The target is a DUF5615 domain-containing protein: MSRRKSSIPFFTDNDVPDDVGRFLWDSGHDVTRLRDVMLDSSADPVVAAACRQQGLVLITHNVKHFRAIVRDHEVTRGQVDTLNRIEMGCKQIRSKARMEAALSLIEAEWARAEAQKTGMRIWIGDEVIRIHR

The starting design is a 68-residue minibinder: MKLPKSEKEAEEYVERVRKDGFGSRRYARRVFDFLVKFLKFLEEEGNEEYREHIKKSKLLLKALEEVL

Modelled complex:
Amino acid sequence: MSRRKSSIPFFTDNDVPDDVGRFLWDSGHDVTRLRDVMLDSSADPVVAAACRQQGLVLITHNVKHFRAIVRDHEVTRGQVDTLNRIEMGCKQIRSKARMEAALSLIEAEWARAEAQKTGMRIWIGDEVIRIHR
Amino acid sequence: MKLPKSEKEAEEYVERVRKDGFGSRRYARRVFDFLVKFLKFLEEEGNEEYREHIKKSKLLLKALEEVL
Repeated sequence: MSRRKSSIPFFTDNDVPDDVGRFLWDSGHDVTRLRDVMLDSSADPVVAAACRQQGLVLITHNVKHFRAIVRDHEVTRGQVDTLNRIEMGCKQIRSKARMEAALSLIEAEWARAEAQKTGMRIWIGDEVIRIHR
Repeated sequence: MKLPKSEKEAEEYVERVRKDGFGSRRYARRVFDFLVKFLKFLEEEGNEEYREHIKKSKLLLKALEEVL
């Protein structure tokens, strides 16, 4: 039982290039693209709610908007919000390369987050990858 | 690809997802599973602003049920 890699249920926002999702899918993970399952006009809070409801890992370049959504949700509910997410703080054209560089770290962090039931939040910049716990 | 507006568009969507959505029946099932759960969420919210979203999601689910 010791070496099996869990499939991570990624969800890509429309601002994430499709080659990122393809890479993750080809790497053995699940990926759902926003454009395939939601209206183009869907508000970001609705996207976050879908991801929370289904335990998905949101990938997005809209870092500030989703941080605000998480803060507002915590205030409204009086509870910590652990929206699982990968925050793409890199240039959009570099998204696939940065995801390739980060994938092993994401896989390790997901295993920890699932075991501890604490959620996962990773920021991927052009030069640095940060895990937020 | 956009959620369908009609039964015809729903059938076309299913064919494209099977071919273009990572080239697999597995992805079509992924989309199906998402929509089943999300439709429940939208209906339970009872918000009228979701009416179009619910309608289009039901069209797609019906088409997927016939081919999955």

The site runs from target G21, R22 and W25, across a strand carrying D30 to R33, through D36 to S42, and on to a helix bearing V46 to Q54. Target F11 and L56 also contribute. The binder meets it mainly with its second helix.

Every structure here, and every gain, loss or tie, is a computational estimate rather than a measurement. Each mutant is made from the best design so far and compared with it, and its substitutions are dropped unless stated otherwise. Residues belong to the binder unless marked as the target's.

## Mutant 1: V31 and F34

Q: In helix 2, V31 rests on target V37, and F34 nestles among target F11, T32, V37, M38, A50, Q54 and L56. Hypothetically, would V31->R/F34->I make binding worse or better?

A: Far worse, by prediction. No reliable pose emerges, so contacts cannot explain it. A charge beside a hydrophobic patch and the loss of a ring are both plausible costs.

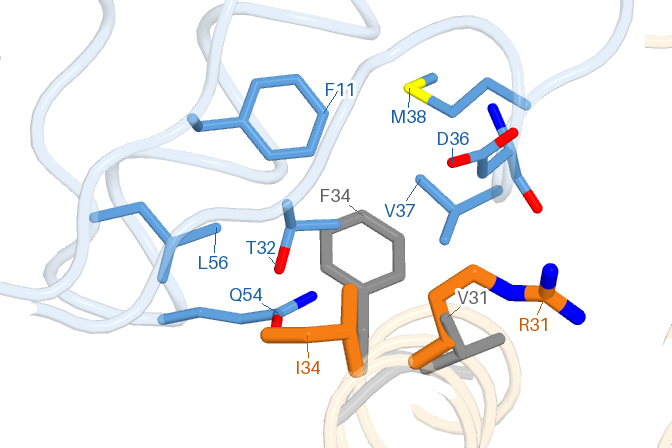
V31->R/F34->I near target F11, V37 and M38, with old side chains gray, new ones orange and target residues blue. Throughout, dashed lines are the polar contacts of just the one model drawn; the text counts only contacts that most of the models share.

## Mutant 2: Y27 and F34

Q: Y27, in helix 2, touches target W25 and hydrogen-bonds to target D36 and the R33 backbone, while F34 fills its pocket. Quick sanity check on Y27->I/F34->W: gain, loss, or wash?

A: A large predicted loss, again without a trustworthy pose. Isoleucine cannot make tyrosine's side-chain hydrogen bonds, and tryptophan may be too bulky, but these are guesses.

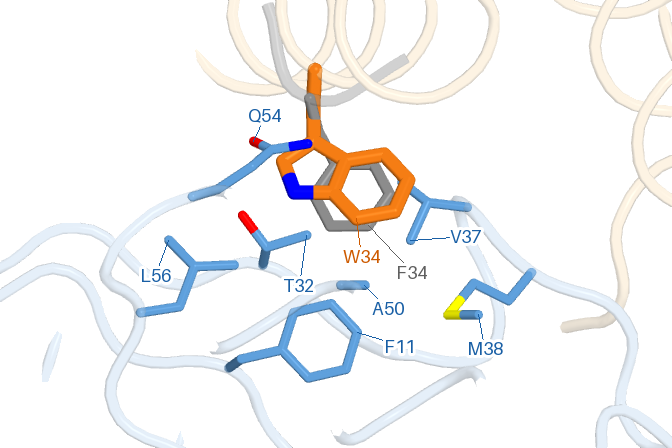
F34->W among target F11, V37, M38 and L56.

## Mutant 3: L3 and F38

Q: L3, in the N-terminal loop, lies against target V37, M38 and L39. F38, in helix 2, covers target M38, V46 and A50. Predict the effect of L3->I/F38->A on complex formation.

A: It is predicted to be disfavoured. I3 makes no lasting contact and A38 only grazes target A50 and Q54, so lost hydrophobic packing at either position could be responsible.

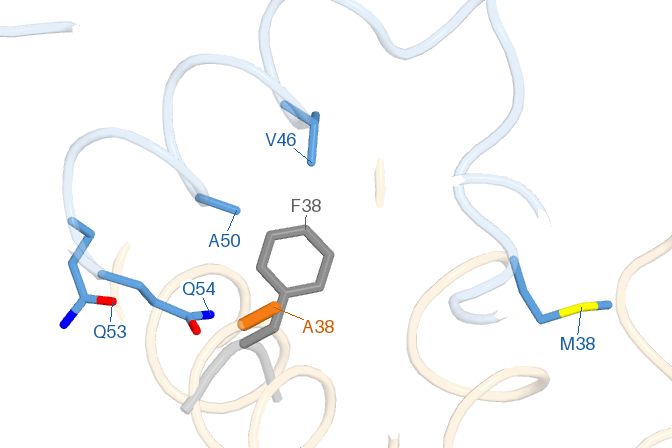
F38->A beside target M38, V46 and A50.

## Mutant 4: R30 and F38

Q: R30, in helix 2, hydrogen-bonds to target T32, and F38 covers a nonpolar patch. Would you expect R30->K/F38->D to loosen the binder's hold?

A: Yes, the modelled hold loosens. K30 meets target W25 and forms a salt bridge with target D30, while D38 scarcely reaches the surface. The bridge probably cannot repay putting a carboxylate where a ring sat.

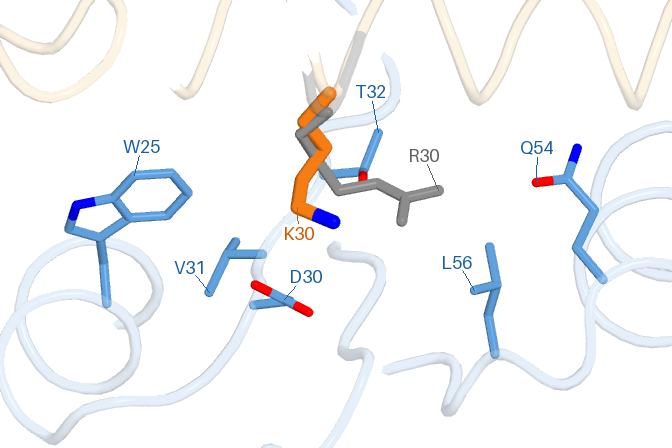
R30->K near target W25, D30 and T32.

## Mutant 5: R26 and Y27

Q: R26, in helix 2, forms a salt bridge with target D30, Y27 bonds to target R33 and D36, and both lean on target W25. Would R26->L/Y27->L make binding worse or better?

A: Far worse in the prediction. L26 still touches target W25, but L27 only brushes target D36, and R30 loses its bond to target T32. Stripping several polar links at once is the likely cost.

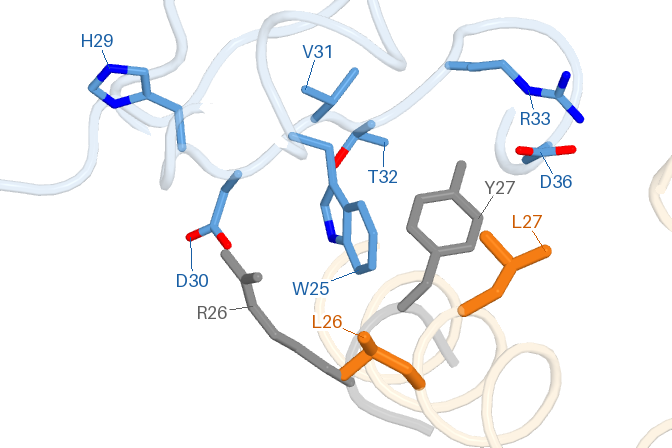
R26->L/Y27->L by target W25, D30, R33 and D36.

## Mutant 6: R26 and Y27

Q: The same pair flanks target W25 and links to target D30, R33 and D36. Is R26->Y/Y27->T a gain, loss, or wash?

A: A computed loss. Y26 keeps contact with target W25 and hydrogen-bonds to target D30, but T27 finds no stable partner. Threonine has a hydroxyl, yet seems too short to deliver it where tyrosine does.

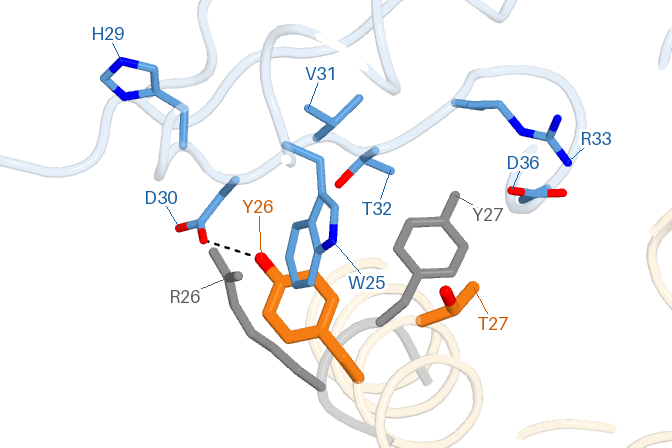
R26->Y/Y27->T by target W25, D30, R33 and D36.

## Mutant 7: Y13 and F34

Q: Y13, in helix 1, hydrogen-bonds to the backbone of target D36, and F34 occupies the pocket around target F11. Predict how Y13->H/F34->N affects complex formation.

A: It is predicted to be strongly disfavoured. H13 preserves the bond and adds contact with target L39, whereas N34 touches and bonds to target T32 alone. That points to the vacated pocket as the likelier cause.

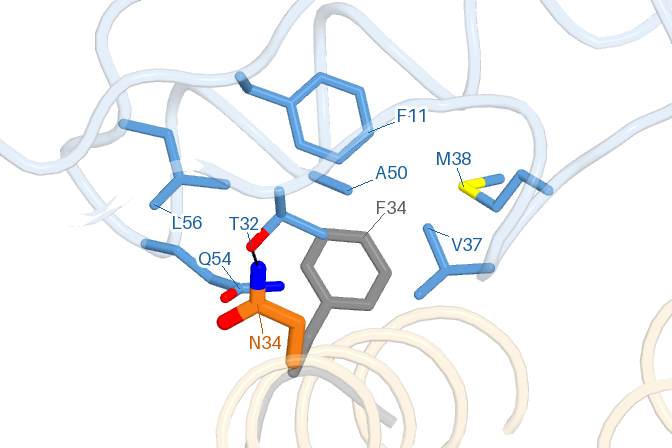
F34->N among target F11, T32, V37 and L56.

## Mutant 8: F34 and Y50

Q: F34 reaches target F11 and L56, while Y50, in helix 3, touches target V46. Would you expect F34->S/Y50->W to loosen the hold?

A: Yes, the predicted hold is much looser. W50 retains target V46, but S34 merely skims target T32, V37 and Q54. Serine is probably too small and polar for this pocket.

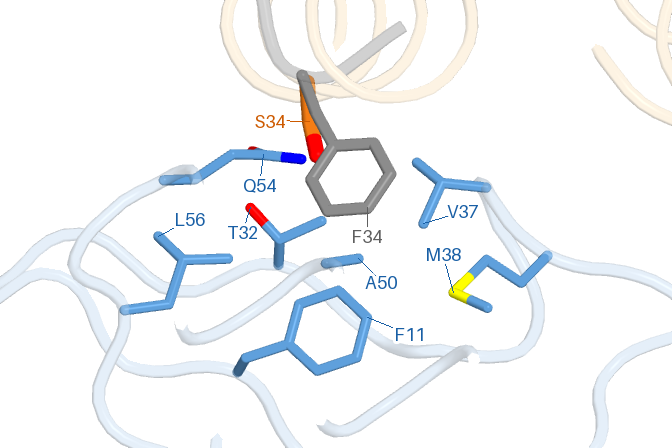
F34->S among target T32, V37 and Q54.

## Mutant 9: R30 and F34

Q: R30 bonds to target T32, at the rim of the pocket holding F34. Hypothetically, is binding worse or better with R30->K/F34->T?

A: It is computed to be far worse. K30 pairs with target D30, and T34 bonds to target T32 and touches target V37, but misses target F11, M38, A50 and L56. New polar links apparently cannot replace the ring's broad packing.

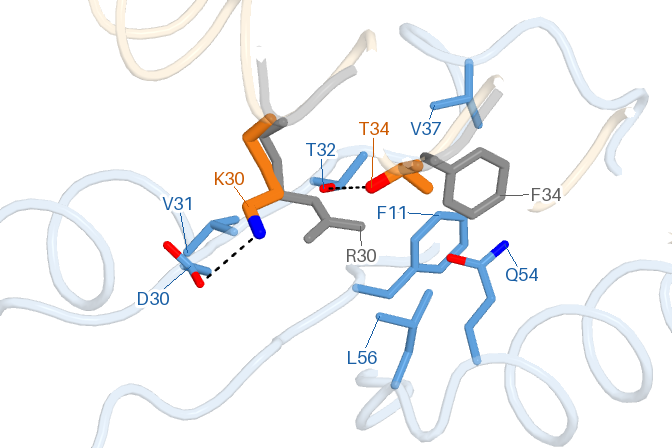
R30->K/F34->T near target D30, T32 and V37.

## Mutant 10: L3 and F34

Q: L3 lies along target V37 to L39, and F34 also contacts target V37 and M38 from its pocket. Quick check on L3->F/F34->A: gain, loss, or wash?

A: A large modelled loss. F3 keeps leucine's partners and adds target D36, while A34 hardly touches anything. F38 picks up target F11 and V37, but extra packing elsewhere seems unable to compensate.

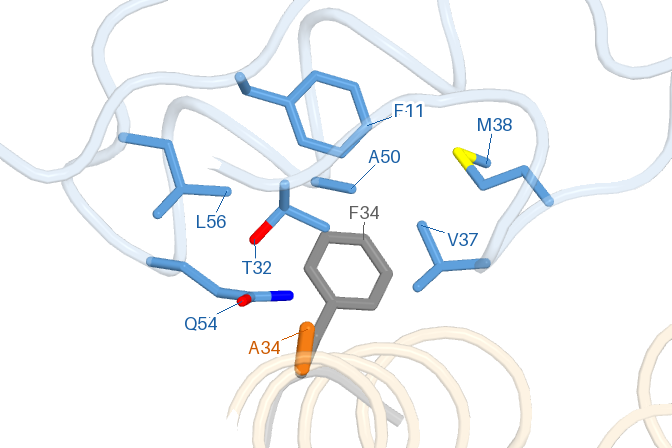
F34->A among target F11, T32, V37 and Q54.

## Mutant 11: M1 and Y27

Q: The backbone of M1, at the N-terminus, bonds to target D36, and Y27 bonds to target R33 and D36. Predict the outcome of M1->Y/Y27->W.

A: Complex formation is predicted to be disfavoured. Y1 only grazes target R35 and D40. W27 still rests on target W25 and D36 but makes neither hydrogen bond, suggesting that a ring alone is insufficient, though either substitution could be responsible.

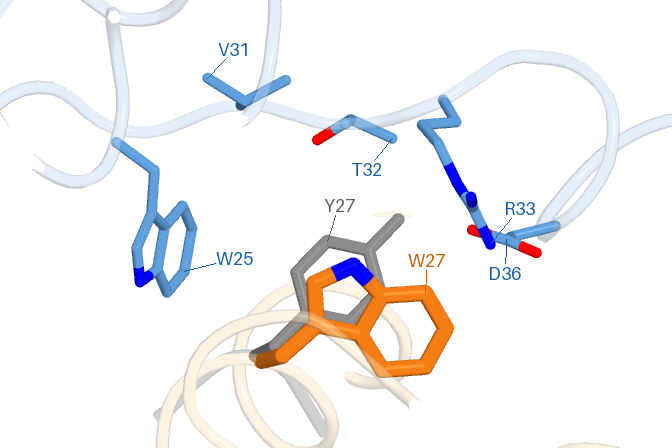
Y27->W beside target W25, R33 and D36.

## Mutant 12: M1 and F22

Q: M1 bonds to target D36, and F22, in the loop before helix 2, contacts target G21, R22, W25, V31 and R33. Would M1->W/F22->L loosen the hold?

A: Yes, it is predicted to loosen. W1 loses the backbone bond and only brushes target R35 and D36, while L22 just reaches target R22. Both positions give up contacts, so the cost cannot be assigned to one.

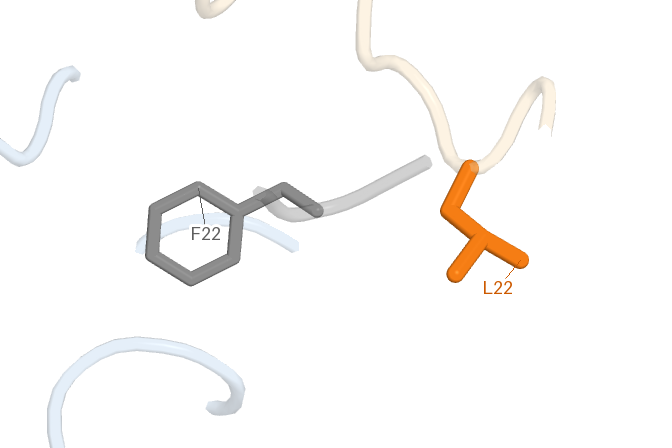
F22->L, with the earlier binder superimposed on the new pose.

## Mutant 13: F22 and L61

Q: F22 sits against the patch around target W25, while L61, in helix 3, has no regular target partner. Would F22->Y/L61->I make binding worse or better?

A: Better, by prediction, and this becomes the best design so far. Y22 keeps target G21, R22, W25 and V31, and I61 stays off the interface. Elsewhere, M1 gains backbone bonds to target R35 and M38. These may help, but the local contacts do not explain the gain, and neither substitution is tested alone.

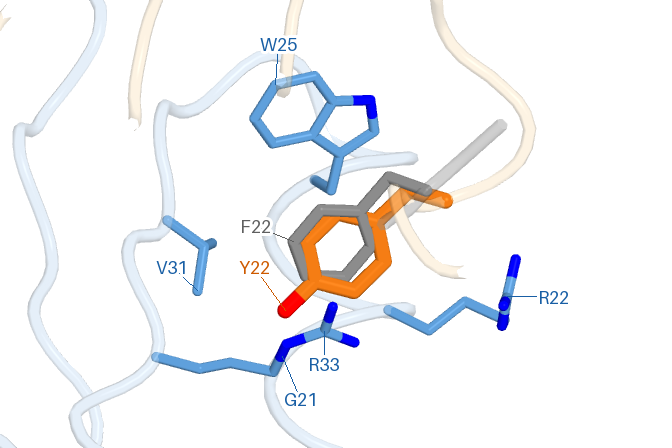
F22->Y against target G21, R22, W25 and V31.

## Mutant 14: R25 and L35

Q: In helix 2, R25 makes no lasting target contact, and L35 touches target V37. Is R25->K/L35->S a gain, loss, or wash?

A: A predicted loss. K25 remains unengaged, S35 barely reaches target V37, and M1 loses its newly gained backbone bonds. Less hydrophobic cover on that valine is a plausible reason.

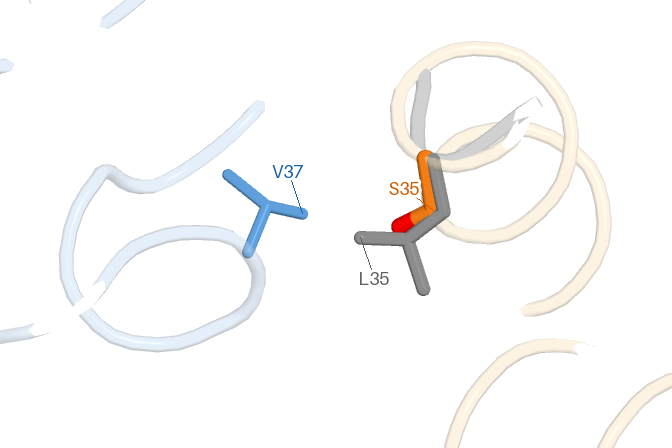
L35->S beside target V37.

## Mutant 15: Y13 and R26

Q: Y13 bonds to the backbone of target D36, and R26 touches target W25 and pairs with target D30. Predict the effect of Y13->W/R26->K on complex formation.

A: It is predicted to be disfavoured. W13 touches target D36 without the hydrogen bond, and K26 keeps target W25 without the salt bridge. M1 also loses its bond to target R35. Lost polar links may be the cause, though which one matters is unresolved.

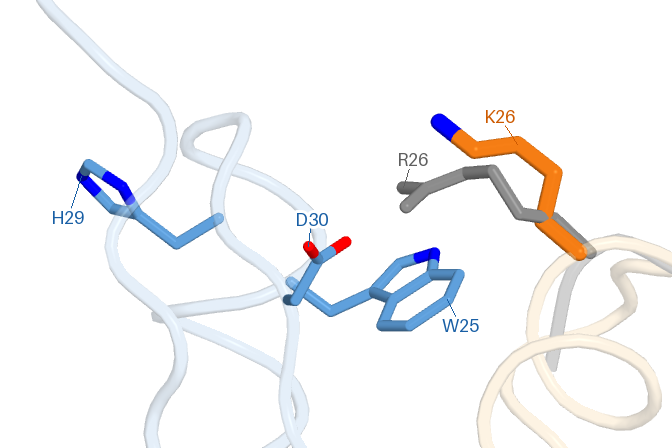
R26->K near target W25, H29 and D30.

## Mutant 16: Y22 and R26

Q: Y22 covers target G21, R22, W25 and V31, and R26 engages target W25 and D30. Would you expect Y22->Q/R26->L to loosen the hold?

A: No, the computed hold is about unchanged, and the mutant is not kept. Q22 has no steady partner and L26 retains only target W25. A new salt bridge from K2 to target D40 may compensate, or the lost contacts may matter less than they appear to.

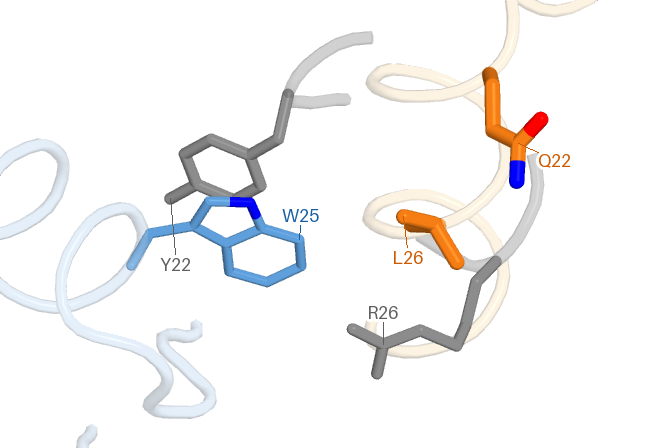
Y22->Q/R26->L near target W25, with the earlier binder superimposed on the new pose.

## Mutant 17: M1 and R51

Q: M1 makes backbone-to-backbone bonds with target R35, M38 and D40 and touches target V37 and M38. R51, in helix 3, has no steady target contact. Hypothetically, would M1->P/R51->K make binding worse or better?

A: Far worse, as modelled. P1 only rests on target R35, and K51 stays unengaged. Proline's ring constrains the backbone and ties up its nitrogen, which probably spoils the terminal hydrogen bonding.

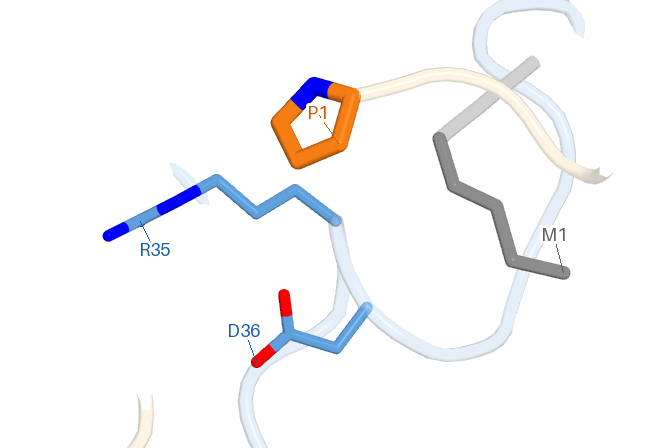
M1->P near target R35 and D36, with the earlier binder superimposed on the new pose.

## Mutant 18: L3 and Y13

Q: L3 now touches only target L39, and Y13 bonds to the backbone of target D36. Quick sanity check on L3->V/Y13->E: gain, loss, or wash?

A: A loss is predicted. V3 preserves the contact, but E13 gives up the bond and brings a negative charge close to target D36. Repulsion probably adds to the cost of the missing bond.

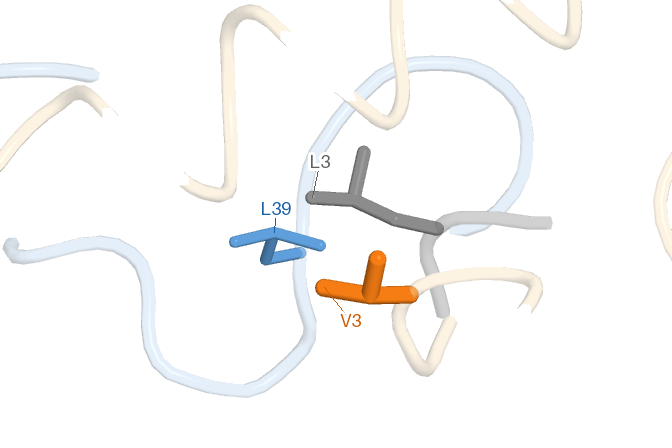
L3->V beside target L39.

## Mutant 19: F41 and H53

Q: F41, in helix 2, lies on target A49 and Q53, and H53, in helix 3, touches target L39. Predict the outcome of F41->W/H53->E.

A: Complex formation is predicted to be favoured, and both substitutions are kept. The larger W41 ring extends to target V46. E53 still touches target L39 and adds hydrogen bonds to its backbone and to target S42. Wider packing and new polar links could each contribute.

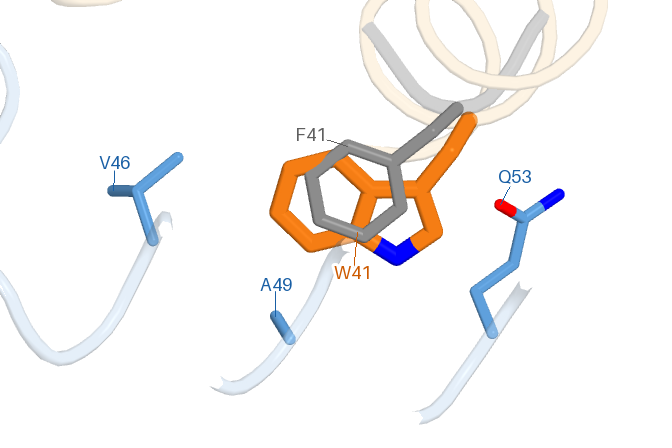
F41->W against target V46, A49 and Q53.

## What this target wants

The best design overall carries F22->Y/F41->W/H53->E/L61->I and is predicted to be far better than the start: MKLPKSEKEAEEYVERVRKDGYGSRRYARRVFDFLVKFLKWLEEEGNEEYREEIKKSKLLIKALEEVL

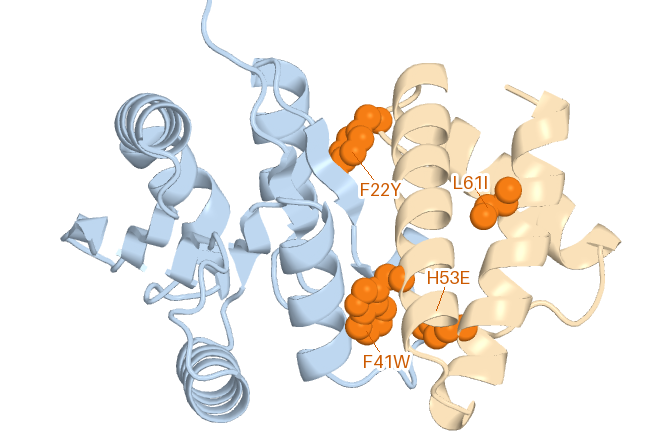
The final complex, with the target pale blue, the binder pale orange and side chains that differ from the start as orange spheres.

The predictions favour a hydrophobic face on helix 2, centred on F34 in the pocket lined by target F11, V37, M38 and L56. Every mutant replacing it fares far worse, whether the newcomer is smaller, polar or larger, although each carries a second substitution. Around it, they favour aliphatic V31 and L35 on target V37, and aromatic F38 and W41 along the helix bearing target V46.

Beside this core, they favour side chains that can reach specific hydrogen-bond partners: Y27 for target R33 and D36, and E53 for target L39 and S42. Positions 22 and 26 look more negotiable, since one joint replacement is neutral.

They argue against small or charged residues in the hydrophobic core, replacing the tyrosine at 27, an acid at 13 next to target D36, and proline or a bulky ring at position 1, where methionine lets the backbone pair with the target's.